Student: A phenylalanine on a loop of our target, a BrnT family toxin from Alphaproteobacteria, sits among the side chains of a nanobody binder.

The target sequence is: MAAKFEWDCEKARLNFRKHGVTLEAACDAVLDPFRVERIDDRFDYGEERLQIIGANSEDLLFVVTIAHAEDHYRIISARRANRKERAEYRGES

The starting binder is: QLQLVESGGGLVQAGGSMRLSCAASRNTAGFMMGWHRQAPGKQRELVAKIYGGRTTYADSVKGRFTISRDNTKNTVYLQMNSLKVEDTAVYYCAALDFDTLQDYWGQGTQVTVSS

Predicted complex (target, then binder):
Amino acid sequence: MAAKFEWDCEKARLNFRKHGVTLEAACDAVLDPFRVERIDDRFDYGEERLQIIGANSEDLLFVVTIAHAEDHYRIISARRANRKERAEYRGES
Amino acid sequence: QLQLVESGGGLVQAGGSMRLSCAASRNTAGFMMGWHRQAPGKQRELVAKIYGGRTTYADSVKGRFTISRDNTKNTVYLQMNSLKVEDTAVYYCAALDFDTLQDYWGQGTQVTVSS
Repeated sequence: MAAKFEWDCEKARLNFRKHGVTLEAACDAVLDPFRVERIDDRFDYGEERLQIIGANSEDLLFVVTIAHAEDHYRIISARRANRKERAEYRGES
Repeated sequence: QLQLVESGGGLVQAGGSMRLSCAASRNTAGFMMGWHRQAPGKQRELVAKIYGGRTTYADSVKGRFTISRDNTKNTVYLQMNSLKVEDTAVYYCAALDFDTLQDYWGQGTQVTVSS
């Protein structure tokens, strides 16, 4: 099954300005087989959000998504993983 | 270029044990190595990964499965104990090269757990 990704175009522009990461580039990180996933419960969003630490072809990213289904994601934000998140990805949590 | 070949799969009774092997075509220092599985009708999921002696397991296999690595043989193992029918899947060896962020995959080996 091919995964589907969607996002708000204005939020993607603001995310790139803030973090230097396109939401297109985040798609591969969401699909990284070695990714770390956890539920993002910092707010009541009305839908379940996931935090993902995953690799694309350039770097490890921290990505916030809403999973509508196993193969359908809405990307909310993406940035480069910080030192703690990189360690977490390597199994050093 | 890295090639990965899995072996050791087959049929096993529930409660039994099985050891999978993944032979790499060269030294995997600097790689994160992992085992993934895909059951019929489900998405592929990470089972276990190992990097620099540090290991991570899926909750569904924690305490039953052990990933280990023998760098002298360029081989990664998955020891599977207390097998359950829901462990039935094709098991894949995978590697992530942290220098290039390129991943590599084996062809998979079938594990079938009968009741």

Tutor: That residue is the target's Phe34, numbering sequentially along each chain rather than by an antibody scheme. All structures and binding effects here are computed, not measured. Each trial alters the best binder so far, the template.

Student: T56H replaces a CDR2 threonine that grazes the target's Gly91. Is it predicted to improve on the start?

Tutor: No, it is a large step backward. The model cannot place this variant reliably, and so faint a contact doesn't explain why.

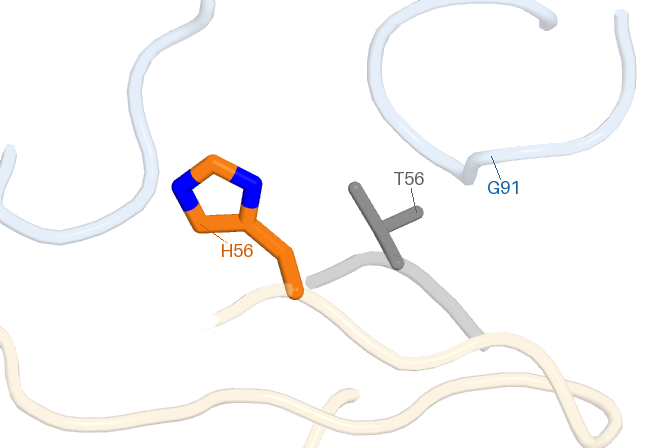
T56H beside Gly91, with the old side chain gray, the new one orange and target residues blue. In every panel, a dashed line is a polar contact in that particular model; only those that persist from model to model count as bonds in the text.

Student: L96K changes a CDR3 leucine resting on the target's Phe34 and Tyr89. A help, a hindrance, or neither?

Tutor: A large predicted help, and this becomes the template. Lys96 keeps both contacts and adds a salt bridge to the target's Asp32. Its hydrocarbon stem probably stands in for leucine while its charged tip reaches the acid. The binder's Leu101 also gains target Ala55, and its Asp103 settles against target Pro33, near Asp32.

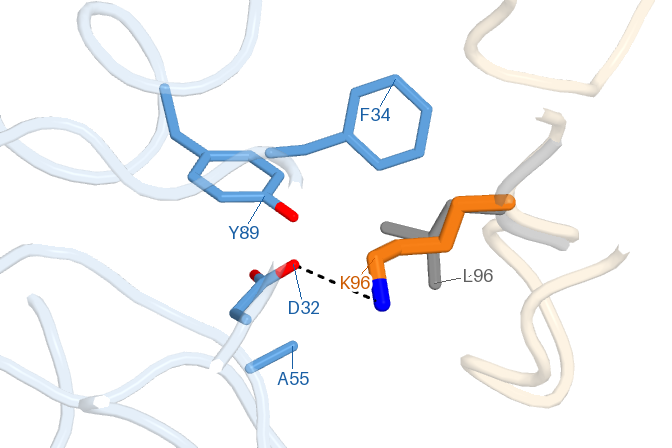
L96K with target Asp32, Phe34, Ala55 and Tyr89.

Student: In CDR2, Lys49 lies against the target's Phe34 and hydrogen-bonds to the backbone there and at Tyr89. How does binding shift, if at all, with K49I?

Tutor: Predicted binding shifts sharply downward, with no dependable pose. Isoleucine's side chain cannot make those hydrogen bonds, which likely anchor two separate stretches of the target.

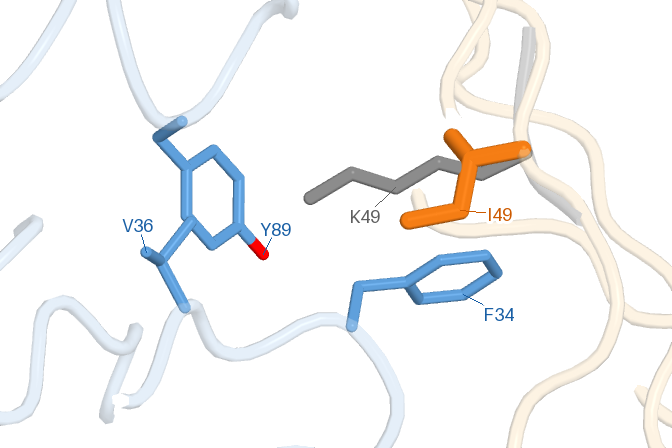
K49I laid onto the template's pose, with target Phe34, Val36 and Tyr89.

Student: Met32 in CDR1 touches the target's Phe34 and Tyr89. Is M32I expected to be an improvement?

Tutor: No, a big step backward. Isoleucine touches the same pair, so the contacts leave this unexplained. Perhaps a side chain branched near the backbone fits those rings less well than flexible methionine.

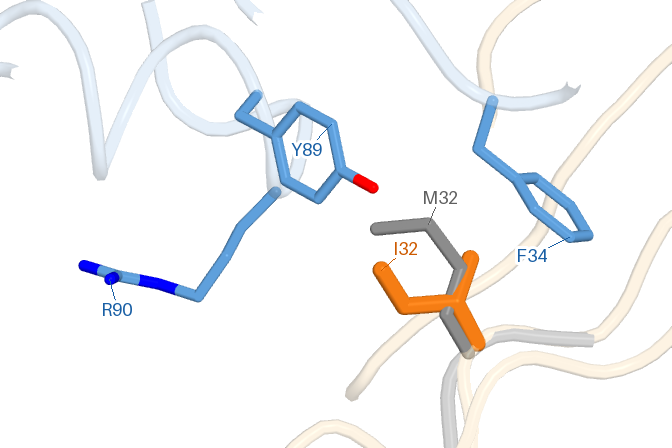
M32I with target Phe34, Tyr89 and Arg90.

Student: M32V+L101T changes that methionine and CDR3's Leu101, which leans on the target's Ala55, Glu58 and Asp59. Your verdict?

Tutor: A major hindrance, as computed. Val32 keeps only Phe34, and Thr101 meets only target Ser57. The binder's Phe98 trades target Arg90 for Ala55, and its Gln43 gains a hydrogen bond to target Glu70. The shorter side chains probably cover too little, though neither can be blamed alone.

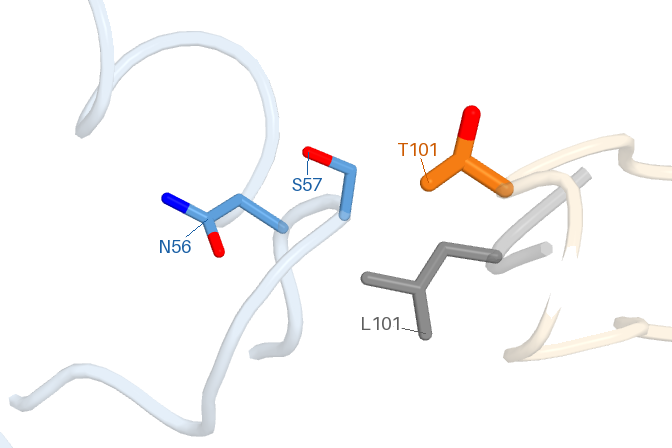
L101T with target Asn56 and Ser57, the old binder laid onto the new pose.

Student: The binder's Lys96 pairs with target Asp32 and touches Phe34 and Tyr89. Does K96Y shift binding?

Tutor: It shifts far downward in the prediction, and no convincing complex emerges. Tyrosine gives up the positive charge, and its ring may be too bulky here.

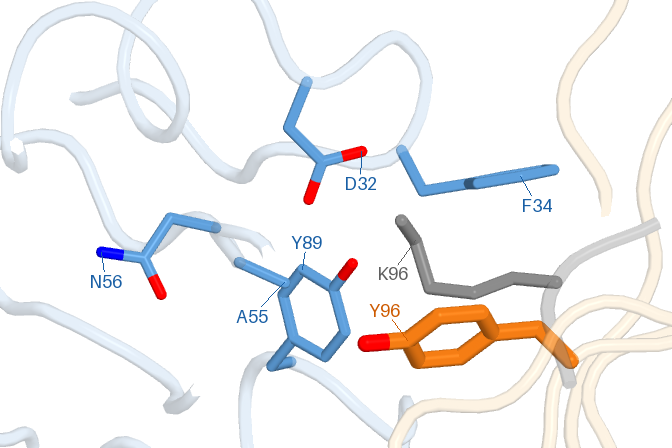
K96Y with target Asp32, Phe34, Ala55, Asn56 and Tyr89.

Student: L101I alters just the leucine on the target's Ala55, Glu58 and Asp59. Is that a predicted improvement?

Tutor: No, a step backward. Ile101 reaches only target Ser57, while the binder's His36 loses target Phe34 and its Phe98 loses Arg90. Since isoleucine is similarly hydrophobic, shape seems to matter.

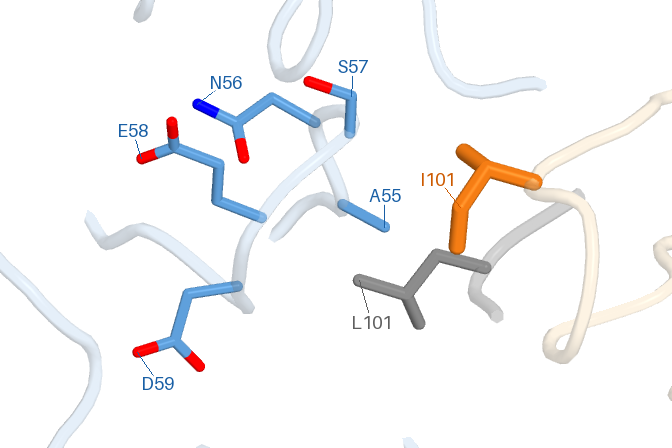
L101I beside the target stretch from Ala55 to Asp59.

Student: And L101S, replacing the same leucine on that stretch: help, hindrance, or neither?

Tutor: A large hindrance in the model. Ser101 touches target Ser57 and hydrogen-bonds to its backbone, but the same His36 and Phe98 contacts disappear. The bond apparently cannot repay the lost packing.

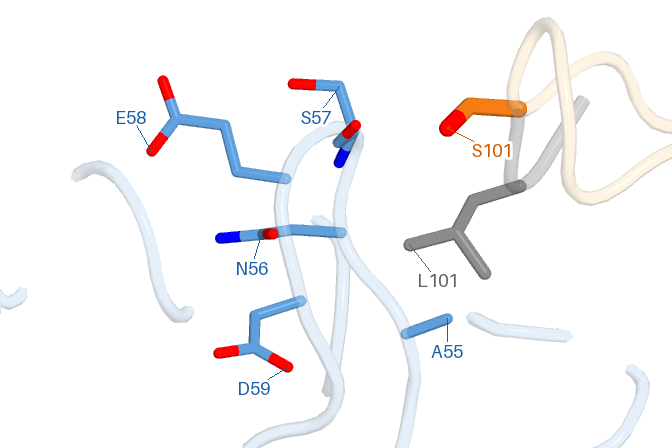
L101S beside the target stretch from Ala55 to Asp59.

Student: T56N returns to the threonine skimming target Gly91. How does binding respond?

Tutor: It is predicted to shift downward. Asn56 skims Gly91 too, so the contacts offer no reason. Threonine may help hold the local shape of CDR2, which would also fit the histidine result.

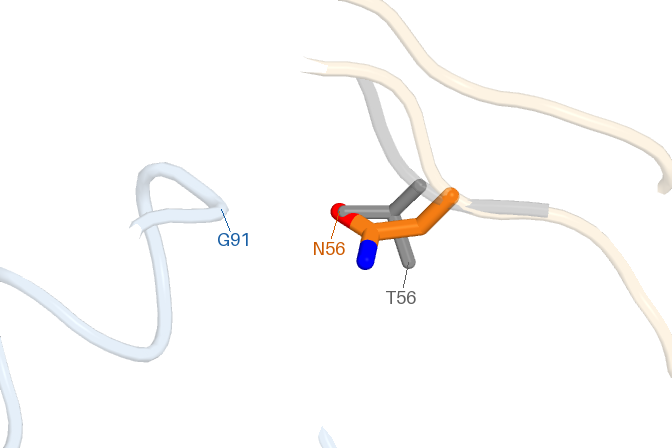
T56N beside target Gly91.

Student: M32Q+G34F replaces the methionine on target Phe34 and Tyr89, plus the binder's own Gly34, which just brushes that phenylalanine. An improvement?

Tutor: No, a large predicted step backward, without a trustworthy pose. A ring in place of glycine may crowd the target's Phe34, and glutamine is more polar than methionine, but the effects can't be separated.

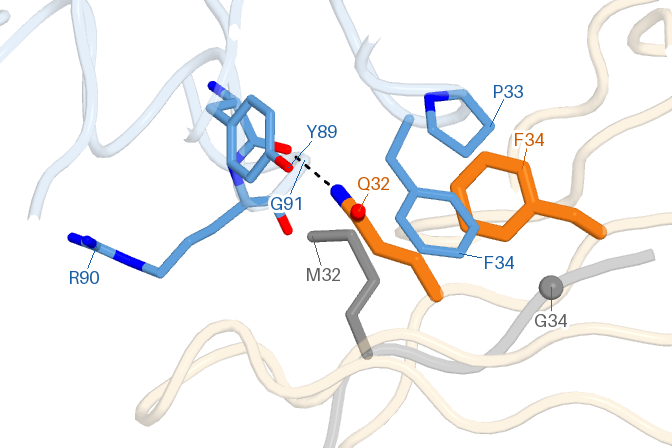
M32Q+G34F with target Pro33, Phe34, Tyr89, Arg90 and Gly91.

Student: What is your verdict on M32F+M33V? It changes the same methionine and its neighbor, which scarcely reaches target Phe34.

Tutor: A strong hindrance, by prediction. Phe32 touches the target's Phe34, Tyr89 and now Arg90, Val33 stays marginal, and the binder's Phe98 loses Tyr89. The new ring may displace Phe98, or valine may disturb the fold.

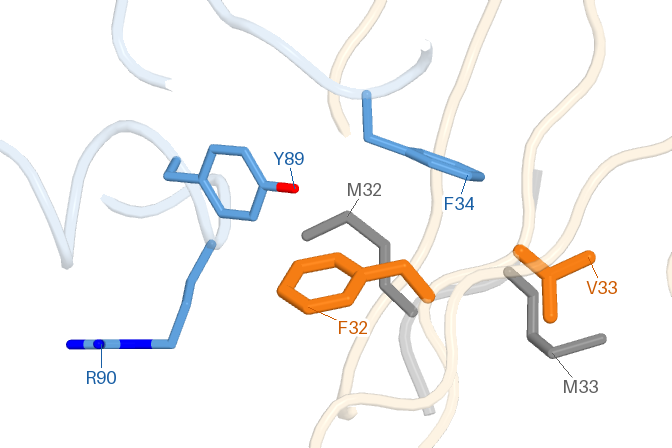
M32F+M33V with target Phe34, Tyr89 and Arg90.

Student: CDR2's Arg54 rests on the target's Gly91 and Glu92, and CDR3's Ala95 hardly meets Phe34. Is there a shift with R54N+A95G?

Tutor: Predicted binding shifts upward, and both substitutions enter the template. Asn54 keeps the same partners and Gly95 remains peripheral, so the contacts don't explain the gain or show which deserves credit.

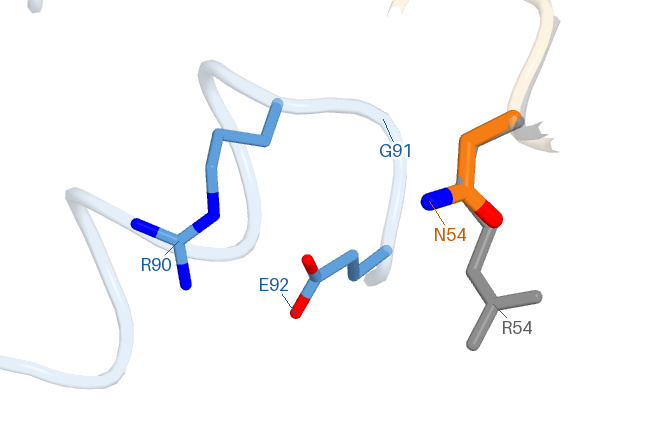
R54N with target Arg90, Gly91 and Glu92.

Student: A94L enlarges a framework alanine lying against target Phe34. Is it predicted to beat the template?

Tutor: No, it is a step backward. Leu94 touches target Pro33 as well as Phe34, but the binder's His36 loses Phe34. The extra bulk probably gets in that histidine's way.

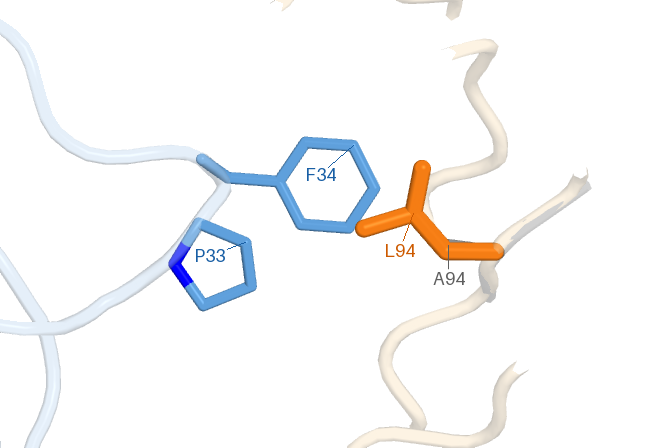
A94L with target Pro33 and Phe34.

Student: G34D changes only the binder glycine at the edge of target Phe34. Does it help, hinder, or do neither?

Tutor: It greatly hinders modelled binding, and the pose becomes uncertain. Aspartate would put charge and bulk beside a nonpolar ring. Taken with the earlier G34F pairing, this suggests little room for a side chain.

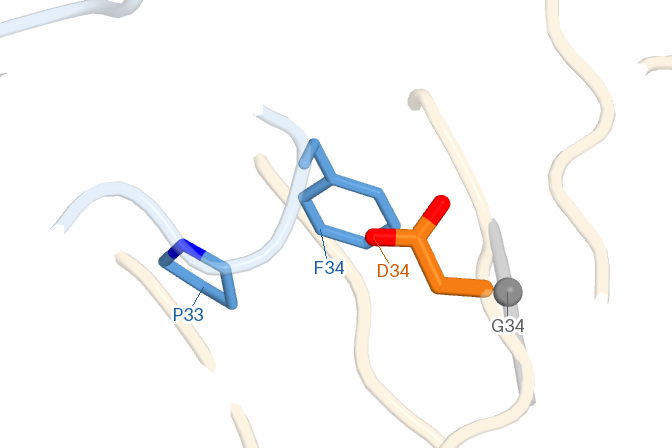
G34D laid onto the template's pose, with target Pro33 and Phe34.

Student: The template's Lys96 bridges to target Asp32 and lies along Phe34. Which way, if any, does K96I move binding?

Tutor: Steeply downward, as computed. Ile96 keeps Phe34 but cannot form the salt bridge, and the binder's Asp103 leaves target Pro33 and Asp32. Hydrophobic contact alone appears insufficient.

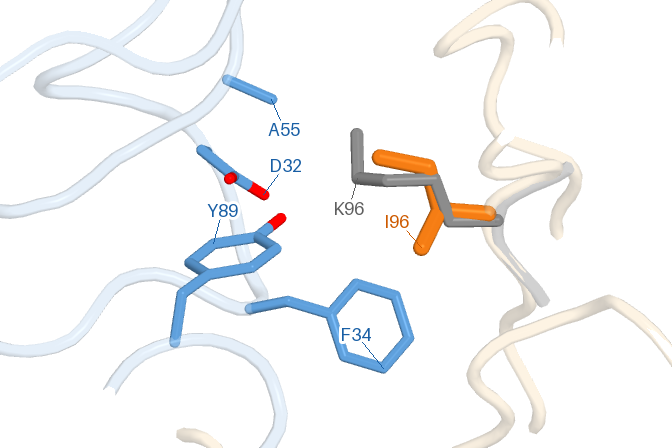
K96I with target Asp32, Phe34, Ala55 and Tyr89.

Student: In CDR3, Thr100 grazes target Ser57, while Asp103 touches Pro33 and sits near the similarly charged Asp32. Is T100S+D103R an expected improvement?

Tutor: No, a large step backward. Ser100 still grazes Ser57. Arg103 keeps Pro33 and hydrogen-bonds to the backbone of target Ala55, but the binder's Lys96 loses its salt bridge. That loss plausibly outweighs relieving the repulsion, although neither substitution is tested alone.

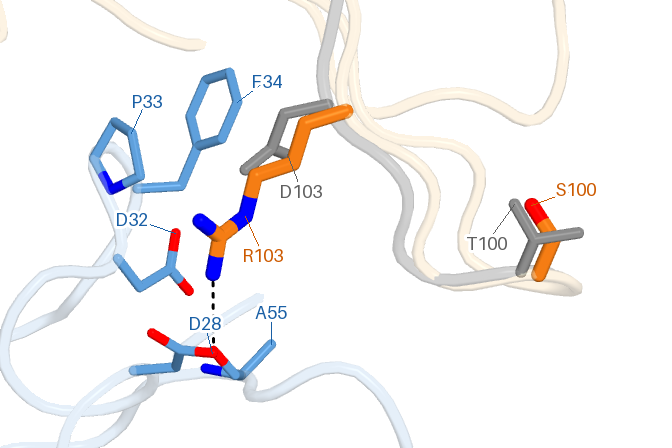
T100S+D103R with target Asp28, Asp32, Pro33, Phe34 and Ala55.

Student: Your verdict on K96M, at the lysine touching target Asp32 and Phe34?

Tutor: A predicted hindrance, though milder than isoleucine. Met96 lies against target Phe34 and Tyr89. Its unbranched chain probably mimics lysine's stem while lacking the charge.

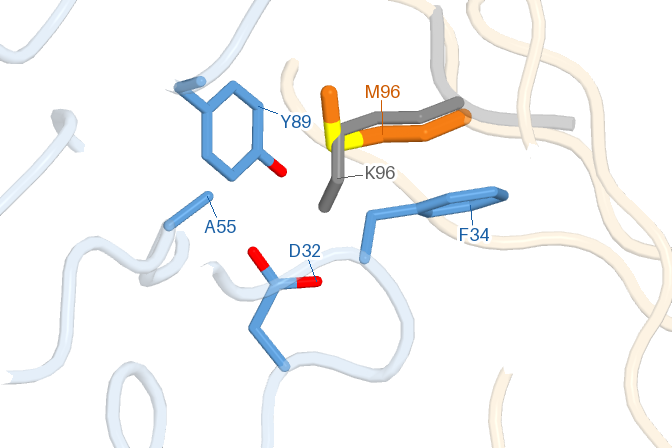
K96M with target Asp32, Phe34, Ala55 and Tyr89.

Student: Phe98 in CDR3 sits against the target's helical Tyr89 and Arg90. How does binding shift with F98M?

Tutor: It shifts upward in the prediction, and this becomes the template. Met98 keeps only Tyr89, while the binder's Gln43 gains a hydrogen bond to the backbone of target Glu70. A flexible side chain may let the binder settle more comfortably.

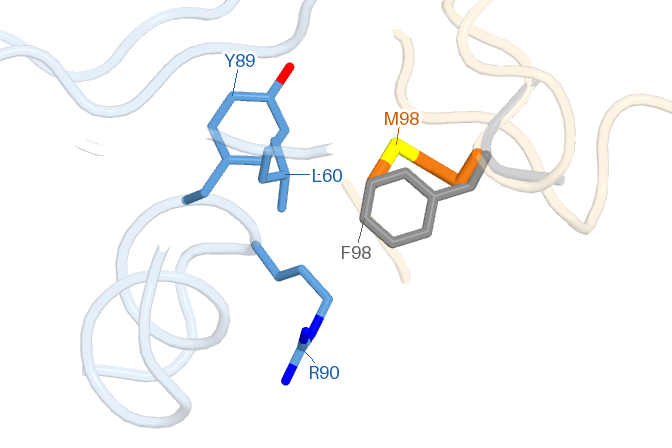
F98M with target Leu60, Tyr89 and Arg90.

Student: Which design is best overall?

Tutor: The one carrying R54N+A95G+L96K+F98M. It is predicted to bind far better than the start, with a confidently modelled interface.

Its sequence is: QLQLVESGGGLVQAGGSMRLSCAASRNTAGFMMGWHRQAPGKQRELVAKIYGGNTTYADSVKGRFTISRDNTKNTVYLQMNSLKVEDTAVYYCAGKDMDTLQDYWGQGTQVTVSS

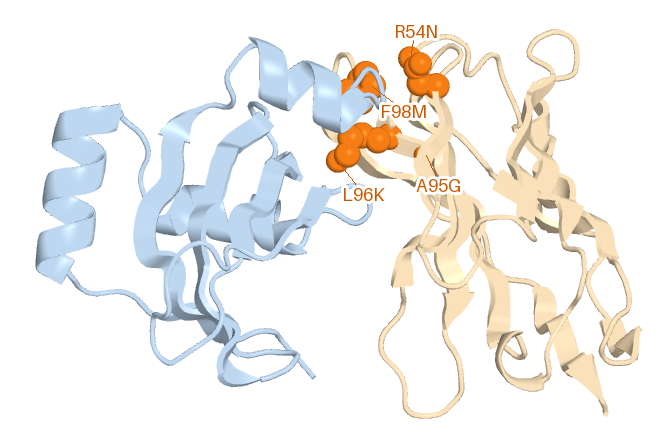
The final complex, target pale blue and binder pale orange, with side chains that differ from the start as orange spheres.

Student: So what does this target want from a binder?

Tutor: The predictions favor a close, uncrowded fit around the target's Pro33, Phe34 and Tyr89. On the binder, that means flexible Met32, small Gly34 and Ala94, and the rings of His36 and Trp105. Two binder lysines lay their stems on Phe34, with Lys49 bonding to the target's backbone and Lys96 pairing with its Asp32.

Further out, they favor the binder's Leu101 against target Ala55 to Asp59, Met98 against Tyr89, threonine at 56, and Asn54 together with Gly95. They argue against branching at binder position 32, bulk at 34 or 94, small polar residues at 101, and any change that costs either lysine its polar partners.